# Side-chain swaps in a minibinder against an HPt domain-containing protein

The target was an HPt domain-containing protein from Candidatus Roizmanbacteria.

Target sequence: MTNLDLAKYKSLYLKTAREHLIDLKKNLFQLNQNPTDQQLIYEVFRLFHSLKSQNYFMGFEKTANFCKALESFFRAIKEGKRNYDPTKSQVIQDTFTKLENSLANIEKDNTEIDLSQDIINLEEKLGVNMSS

Starting binder sequence: MSFEIDEDMVEKIRRILKKLIELYKRASGNPELREIVEDVAVKLIFKYGEMVEDVMFEFRREVR

Backbone model:
């Protein structure tokens, strides 16, 4: 049995992930203007969830774990357990740069950036524990 | 709520992907068919896999 050659799907993965990041940036901008908009909250959650799933599928576990932390944060907001605080928008925007850097490294070298400290920093800046 | 999860859609995607896994397994002697099934399944996974993560990972294990 031949193993799945994930390398042949790298171009599709990168295109899809970058499209998700473009959409995330647009939705976050709109959410900052309307912080209680449940449709925007759901869409931001969904995009991080999709990025998480795609990264796990490709075997990019470090990038997937970073997306999982963001997914968990927005899931709590979607479920009404937290409110979205637009003064934390820069913290979320910085995560887009981190994700873009991991995608660029995957494109260049087929390796992820180690984002484990970035998860810890994100939790501290948002005042949450997203590990579970 | 209709914005979160469409249960009918989830079950349709699950059923389709399970059938693709079955077809992949039955096509063990046919690399051209396996390539077609794999391509269809991977594209479906990139579009809908987040709804059916358990089956998505089942496919990944079967094609390894």
């Amino acid at each position: 049995m031949t193993n799945l050659d994930l390398a042949k799907y790298k171009s599709l993965y990168l295109k899809t992930a970058r499209e998700h990041l473009i959409d995330l940036k647009k939705n976050l901008f709109q959410l900052n203007q309307n912080p209680t908009d449940q449709q925007l909250i759901y869409e931001v959650f969904r995009l991080f969830h999709s990025l998480k799933s795609q990264n796990y599928f490709m075997g990019f576990e470090k990038t997937a774990n970073f997306c999982k932390a963001l997914e968990s944060f927005f899931r709590a907001i979607k479920e009404g357990k937290r409110n979205y605080d637009p003064t934390k928008s820069q913290v979320i925007q910085d995560t887009f740069t981190k994700l873009e850097n991991s995608l660029a490294n995957i494109e260049k070298d087929n390796t992820e950036i180690d984002l484990s400290q970035d998860i810890i920093n994100l939790e501290e800046k948002l005042g949450v524990n997203m590990s579970s | 709520m209709s914005f979160e999860i469409d249960e009918d859609m989830v079950e349709k995607i699950r059923r389709i992907l399970k059938k693709l896994i079955e077809l992949y397994k039955r096509a063990s002697g046919n690399p051209e068919l396996r390539e077609i099934v794999e391509d269809v399944a991977v594209k479906l996974i990139f579009k809908y896999g987040e709804m059916v993560e358990d089956v998505m990972f089942e496919f990944r294990r079967e094609v390894r």

All structures and binding effects reported here, however plausible, were predicted rather than measured.

## Methionine 56 to lysine and valine 63 to phenylalanine

The Lys56/Phe63 variant was predicted to lose affinity, so the starting binder remained the working design. In binder helix 3, Met56 had rested against target Ser53 and Phe57, whereas lysine kept only the Phe57 contact. Phe63 lost the packing and backbone hydrogen bond that valine had made with target Leu4, and the binder shifted. Either swap could have been responsible.

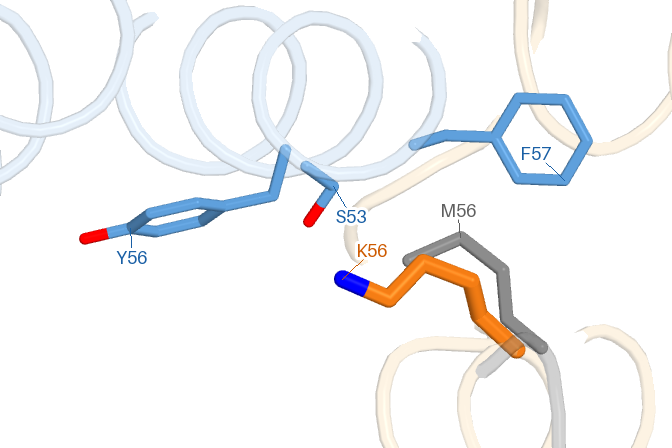
Methionine 56 to lysine, with the old side chain in gray, the new one in orange and target Ser53, Tyr56 and Phe57 in blue. Throughout, dashed lines are the polar contacts of just the one model drawn; the text counts only contacts that most of the models share.

## Glutamate 50 to glutamine

The swap to Gln50 was computed to be strongly affinity-reducing and was discarded. Glu50, in binder helix 2, had formed a salt bridge with target Arg46 and lain against His49 and Ser50. The variant could not be placed reliably on the target. Because glutamine is similar in size but neutral, the loss of the charge pair without compensation was a plausible cause.

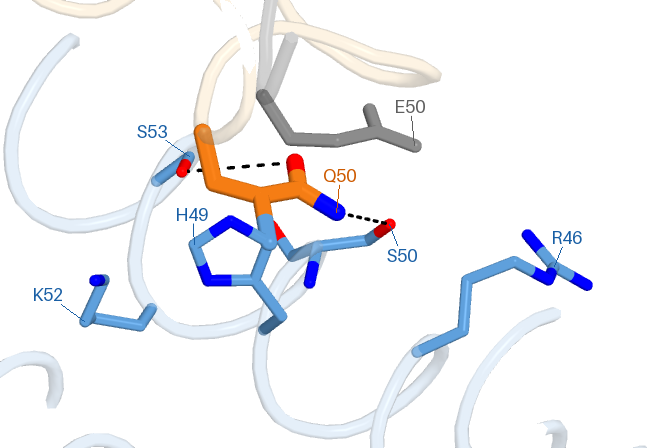
Glutamate 50 to glutamine, with target Arg46, His49 and Ser50.

## Lysine 43 to alanine and phenylalanine 46 to leucine

With Ala43 and Leu46, the variant was expected to be a worse binder and was not kept. In helix 2, leucine preserved the contacts of Phe46 with target Leu12, Tyr13 and Met58 but lost those with Gln54 and Phe57. Binder position 43 only grazed Leu12 before and after, while target Lys8 switched its pairing from binder Glu38 to Glu35 and Asp39. The effects of the two swaps were not separated.

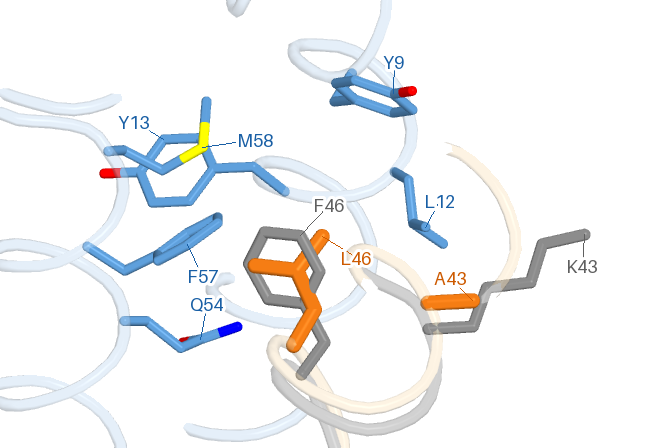
Phenylalanine 46 to leucine and lysine 43 to alanine, with target Leu12, Tyr13, Gln54, Phe57 and Met58.

## Methionine 56 to serine, glutamate 62 to methionine and arginine 64 to threonine

Compared with the working design, the binder carrying Ser56, Met62 and Thr64 showed a loss of predicted affinity and was set aside. Serine gave up methionine's packing against target Ser53 and scarcely reached Phe57, and binder Glu53 also stopped packing against Ser53. Binder Glu62 and Arg64 had only brushed the target's N-terminus, so the shorter side chain at 56 was the likeliest cause, though not an isolated one.

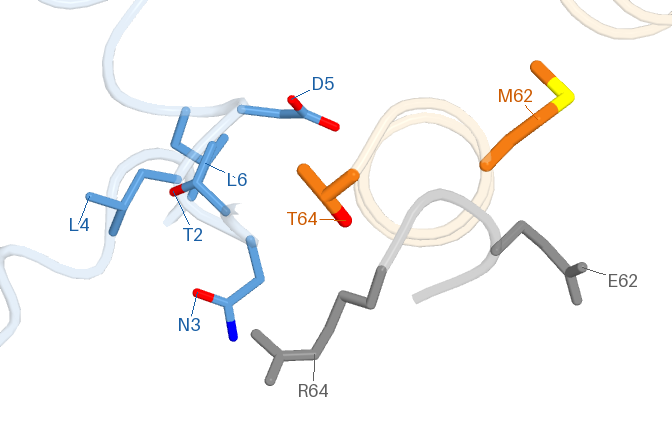
Arginine 64 to threonine and glutamate 62 to methionine, with target Thr2 through Leu6.

## Valine 42 to tyrosine and phenylalanine 46 to isoleucine

The Tyr42/Ile46 variant was predicted to lose much affinity and was dropped. Binder Val42 had sat against target Tyr9 and Phe57, a helical turn from binder Phe46. No dependable model of the new complex emerged. A bulky tyrosine may have crowded this hydrophobic patch, or the branched isoleucine may have fitted it poorly.

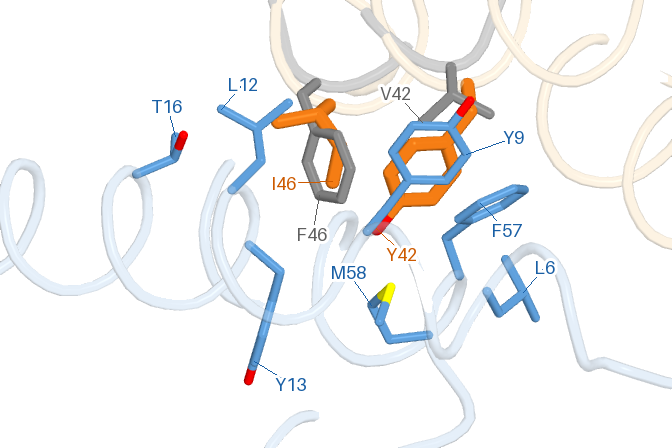
Phenylalanine 46 to isoleucine and valine 42 to tyrosine, with target Tyr9, Leu12, Tyr13, Phe57 and Met58.

## Glutamate 50 to tyrosine

The swap to Tyr50 was modelled as affinity-enhancing and entered the working design. Tyrosine replaced the salt bridge to target Arg46 with a hydrogen bond and packing, while still lying against His49 and Ser50. Its broad ring and polar tip probably more than repaid the lost charge. Elsewhere, binder Glu35 and Asp39 gained salt bridges to target Lys8, and Asp39 a hydrogen bond to target Tyr9.

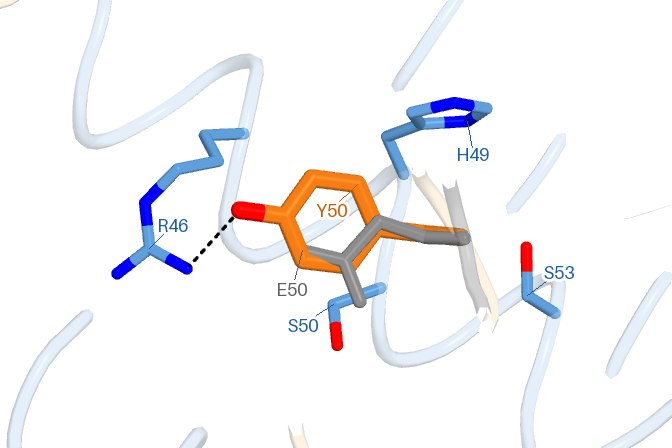
Glutamate 50 to tyrosine, with target Arg46, His49, Ser50 and Ser53.

## Glutamate 35 to tyrosine and glutamate 38 to aspartate

Tyr35 and Asp38 together were expected to make a weaker binder, and neither was adopted. In helix 2, Tyr35 lost the salt bridge to target Lys8 and found no lasting partner. Asp38 paired with Lys8 and kept glutamate's contacts with target Tyr9, but no longer reached Leu4. Binder Asp39 also lost its bonds to Lys8 and Tyr9, suggesting a net weakening of this polar network.

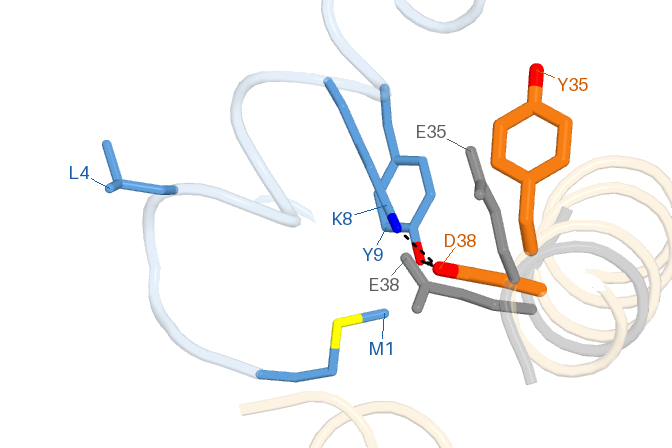
Glutamate 38 to aspartate and glutamate 35 to tyrosine, with target Leu4, Lys8 and Tyr9.

## Glutamate 38 to lysine and arginine 64 to glutamine

Relative to the working design, the binder carrying Lys38 and Gln64 showed a gain in computed affinity, and both swaps were carried forward. Lys38 gave up the hydrogen bond to target Tyr9 and the contact with Leu4, but stayed against Tyr9 and formed a salt bridge with target Asp5. The terminal Gln64 lost a backbone hydrogen bond to target Thr2. The new charge pair offered a reasonable explanation, although neither swap was tested alone.

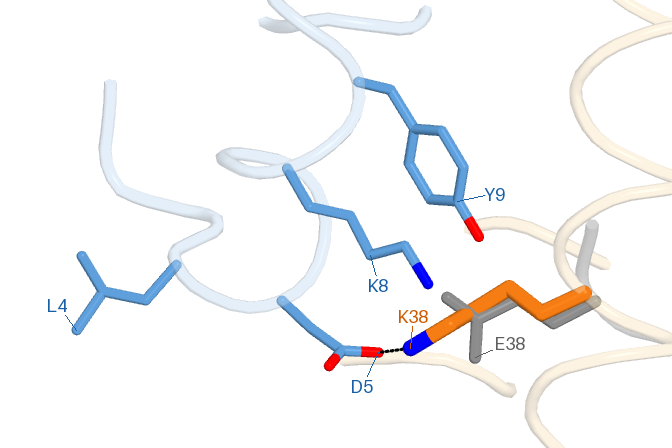
Glutamate 38 to lysine, with target Leu4, Asp5, Lys8 and Tyr9.

## Isoleucine 5 to phenylalanine, leucine 44 to isoleucine and phenylalanine 46 to leucine

The Phe5/Ile44/Leu46 variant was predicted to gain affinity and became the working design. In the binder's N-terminal loop, Ile5 had only skimmed target Tyr42, whereas Phe5 settled against His49. Binder Glu4 newly engaged target Tyr42, Phe45 and Arg75 as binder Phe3 lost its contacts. Position 44 made no persistent target contact with either side chain.

Leu46 held on to target Leu12, Tyr13 and Met58 and added packing against Gln54, but lost Tyr9, Thr16 and Phe57. Since the same leucine had appeared in an unfavorable variant, the rearranged loop may have supplied the gain, though no single swap could be credited.

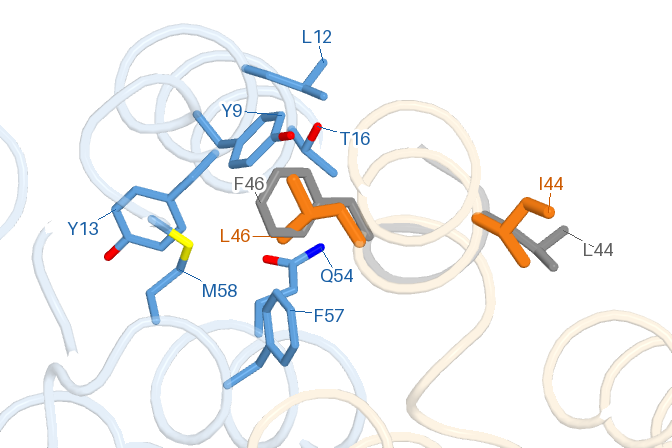
Phenylalanine 46 to leucine and leucine 44 to isoleucine, with target Leu12, Tyr13, Gln54, Phe57 and Met58.

## Lysine 38 to asparagine and glutamate 53 to tyrosine

The swaps to Asn38 and Tyr53 were computed to be affinity-reducing and were rejected. Asn38 lost the salt bridge to target Asp5 and most contact with Tyr9. In helix 3, Tyr53 still leaned on target Ser53 but lacked glutamate's hydrogen bond to it and salt bridge to Lys52. Removing complementary charges probably accounted for the decline.

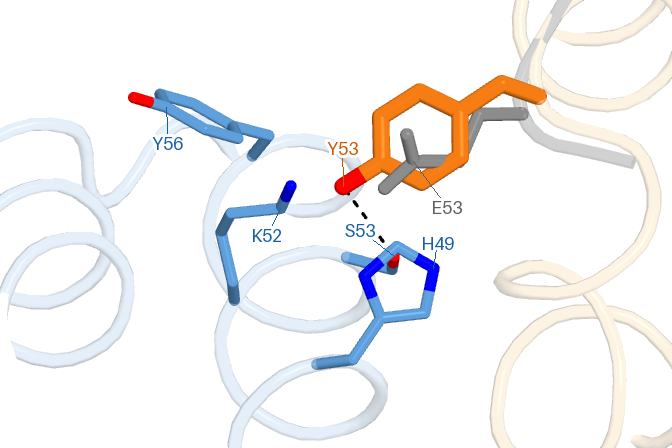
Glutamate 53 to tyrosine, with target His49, Lys52, Ser53 and Tyr56.

## Tyrosine 48 to glutamate and phenylalanine 57 to tryptophan

With Glu48 and Trp57, the variant was expected to be a far worse binder and was not retained. Binder position 48 had no stable target contact before or after, and Trp57 met target Tyr56 as phenylalanine had. These local contacts did not explain the result. The binder as a whole moved, however, detaching its Glu4 from target Tyr42, Phe45 and Arg75 and bringing its Asp6 near the like-charged target Glu43.

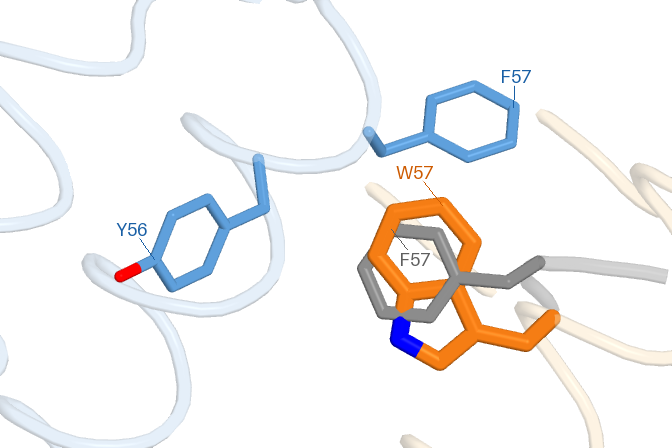
Phenylalanine 57 to tryptophan in the binder, with target Tyr56 and Phe57.

## Glutamate 4 to isoleucine, isoleucine 45 to glutamate and arginine 60 to valine

Against the working design, the binder carrying Ile4, Glu45 and Val60 showed a large loss of modelled affinity and was discarded. Ile4 touched target Glu43 in a shifted complex, without glutamate's salt bridges to Arg75 and Lys78. Glu45 gained a hydrogen bond to target Ser53 but placed a charge against the nonpolar ring of target Phe57. Val60 hardly reached that residue and lost arginine's hydrogen bond to its backbone. Any of these changes could have been costly.

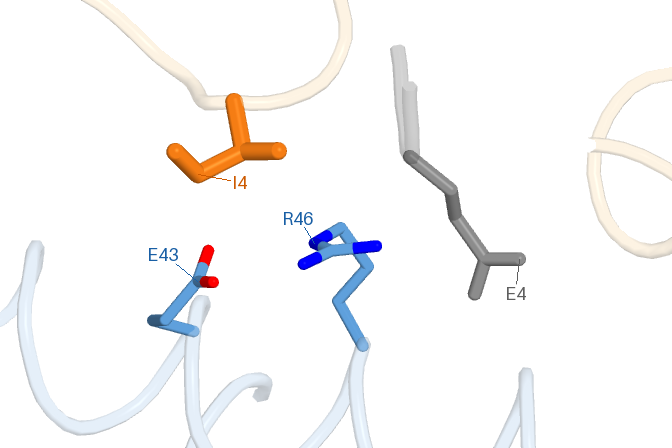
Glutamate 4 to isoleucine, with the old binder laid onto the new pose beside target Glu43 and Arg46.

## Tyrosine 50 to aspartate

The Asp50 variant was predicted to lose affinity sharply, so tyrosine stayed. Aspartate remained against target His49 and Ser50 and added a hydrogen bond to Ser50, but lost Arg46. Binder Glu4 also lost its salt bridges to target Arg75 and Lys78. Negative charge alone thus seemed insufficient here, probably because aspartate was too short to engage Arg46 as glutamate and tyrosine had.

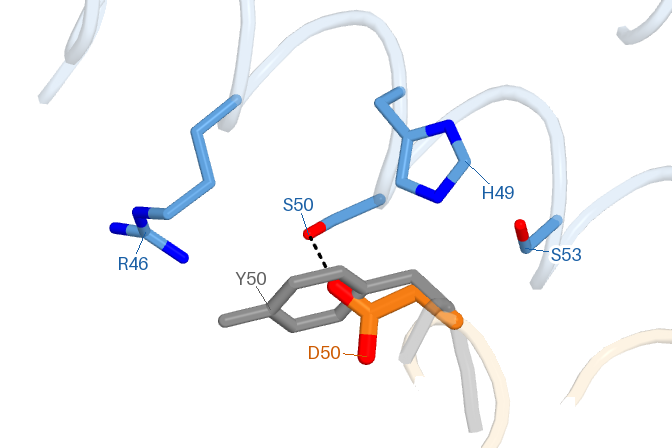
Tyrosine 50 to aspartate, with target Arg46, His49, Ser50 and Ser53.

## Glutamate 4 to tryptophan and glutamate 53 to tyrosine

The swaps to Trp4 and Tyr53 were modelled as strongly affinity-reducing and were not kept. Trp4 made only glancing contact with target Tyr42 and Lys78, forfeiting the salt bridges to Arg75 and Lys78. Tyr53 lay against target Lys52 and Ser53 and kept the hydrogen bond to Ser53, but not the salt bridge to Lys52. Aromatic bulk appeared a poor substitute for these acidic side chains.

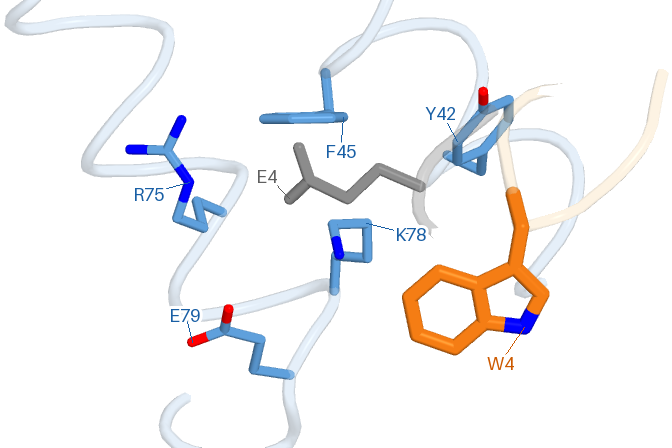
Glutamate 4 to tryptophan, with target Tyr42, Phe45, Arg75 and Lys78.

## Glutamate 35 to phenylalanine and glutamate 53 to threonine

Phe35 and Thr53 were expected to give a poorer binder, leaving the working design unchanged. Phe35 exchanged the salt bridge to target Lys8 for simple packing, while Thr53 lost target Lys52 and only brushed Ser53. Binder Asp39 also lost its pairing with Lys8. Missing charge pairs again offered a likely explanation.

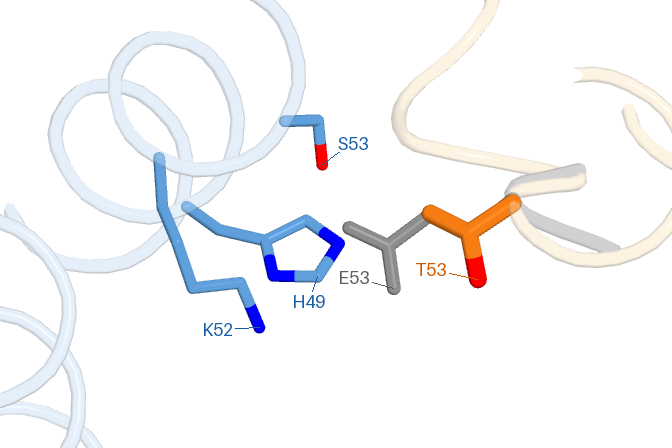
Glutamate 53 to threonine, with target His49, Lys52 and Ser53.

## Glutamate 4 to alanine, phenylalanine 5 to tryptophan and glutamate 35 to phenylalanine

Compared with the working design, the binder carrying Ala4, Trp5 and Phe35 showed lower predicted affinity and was set aside. Trp5 extended its contacts beyond target His49 to Tyr42 and Arg46, and binder Phe3 picked up target Phe45 and Lys78. This added packing apparently did not offset the salt bridges lost at binder positions 4 and 35, though the effect of Trp5 alone remained unknown.

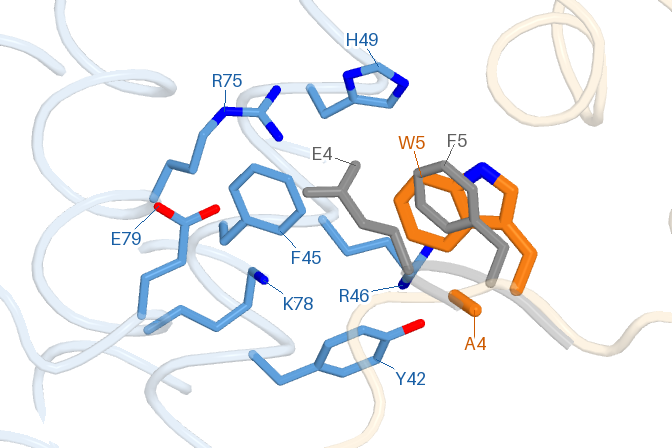
Phenylalanine 5 to tryptophan and glutamate 4 to alanine, with target Tyr42, Arg46, His49, Arg75 and Lys78.

## The resulting design

The best design overall was the Phe5/Ile44/Leu46 variant, which had inherited Tyr50, Lys38 and Gln64. It was predicted to bind far better than the starting binder, and its interface was modelled with confidence.

Final binder sequence: MSFEFDEDMVEKIRRILKKLIELYKRASGNPELREIVKDVAVKIILKYGYMVEDVMFEFRREVQ

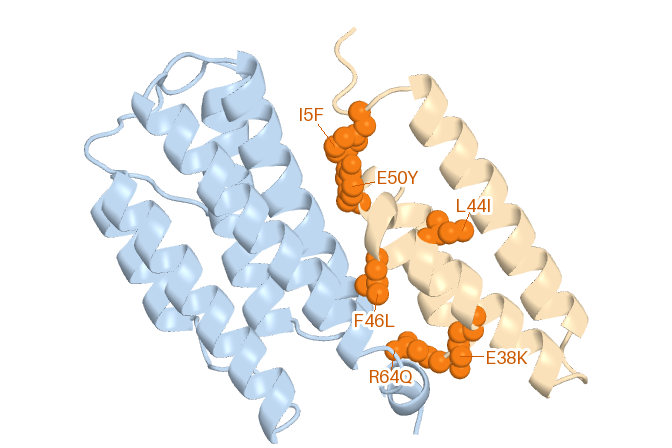
The whole final complex, with the target in pale blue, the binder in pale orange and side chains that differ from the start as orange spheres.

## What the predictions favored

The predictions favored a hydrophobic center flanked by matched charges. Binder Val42, Ile45 and Met56 covered target Phe57, whose backbone was held by binder Arg60. Leucine or phenylalanine at binder position 46 met target Leu12, Tyr13 and Met58. Binder Phe5 and Phe57 placed rings against target His49 and Tyr56, respectively. The clearest evidence, from single swaps, favored tyrosine at binder position 50, where it both packed against and hydrogen-bonded to target Arg46.

Around this center, the favored binder offered Glu4 to target Arg75 and Lys78, Glu35 and Asp39 to Lys8, Glu53 to Lys52, and Lys38 to Asp5. The predictions argued against glutamine or aspartate at binder position 50. Less certainly, because the swaps came in combination, they also argued against neutralizing the paired charges, even with large aromatic residues, and against shortening, enlarging or adding charge to the side chains around target Phe57.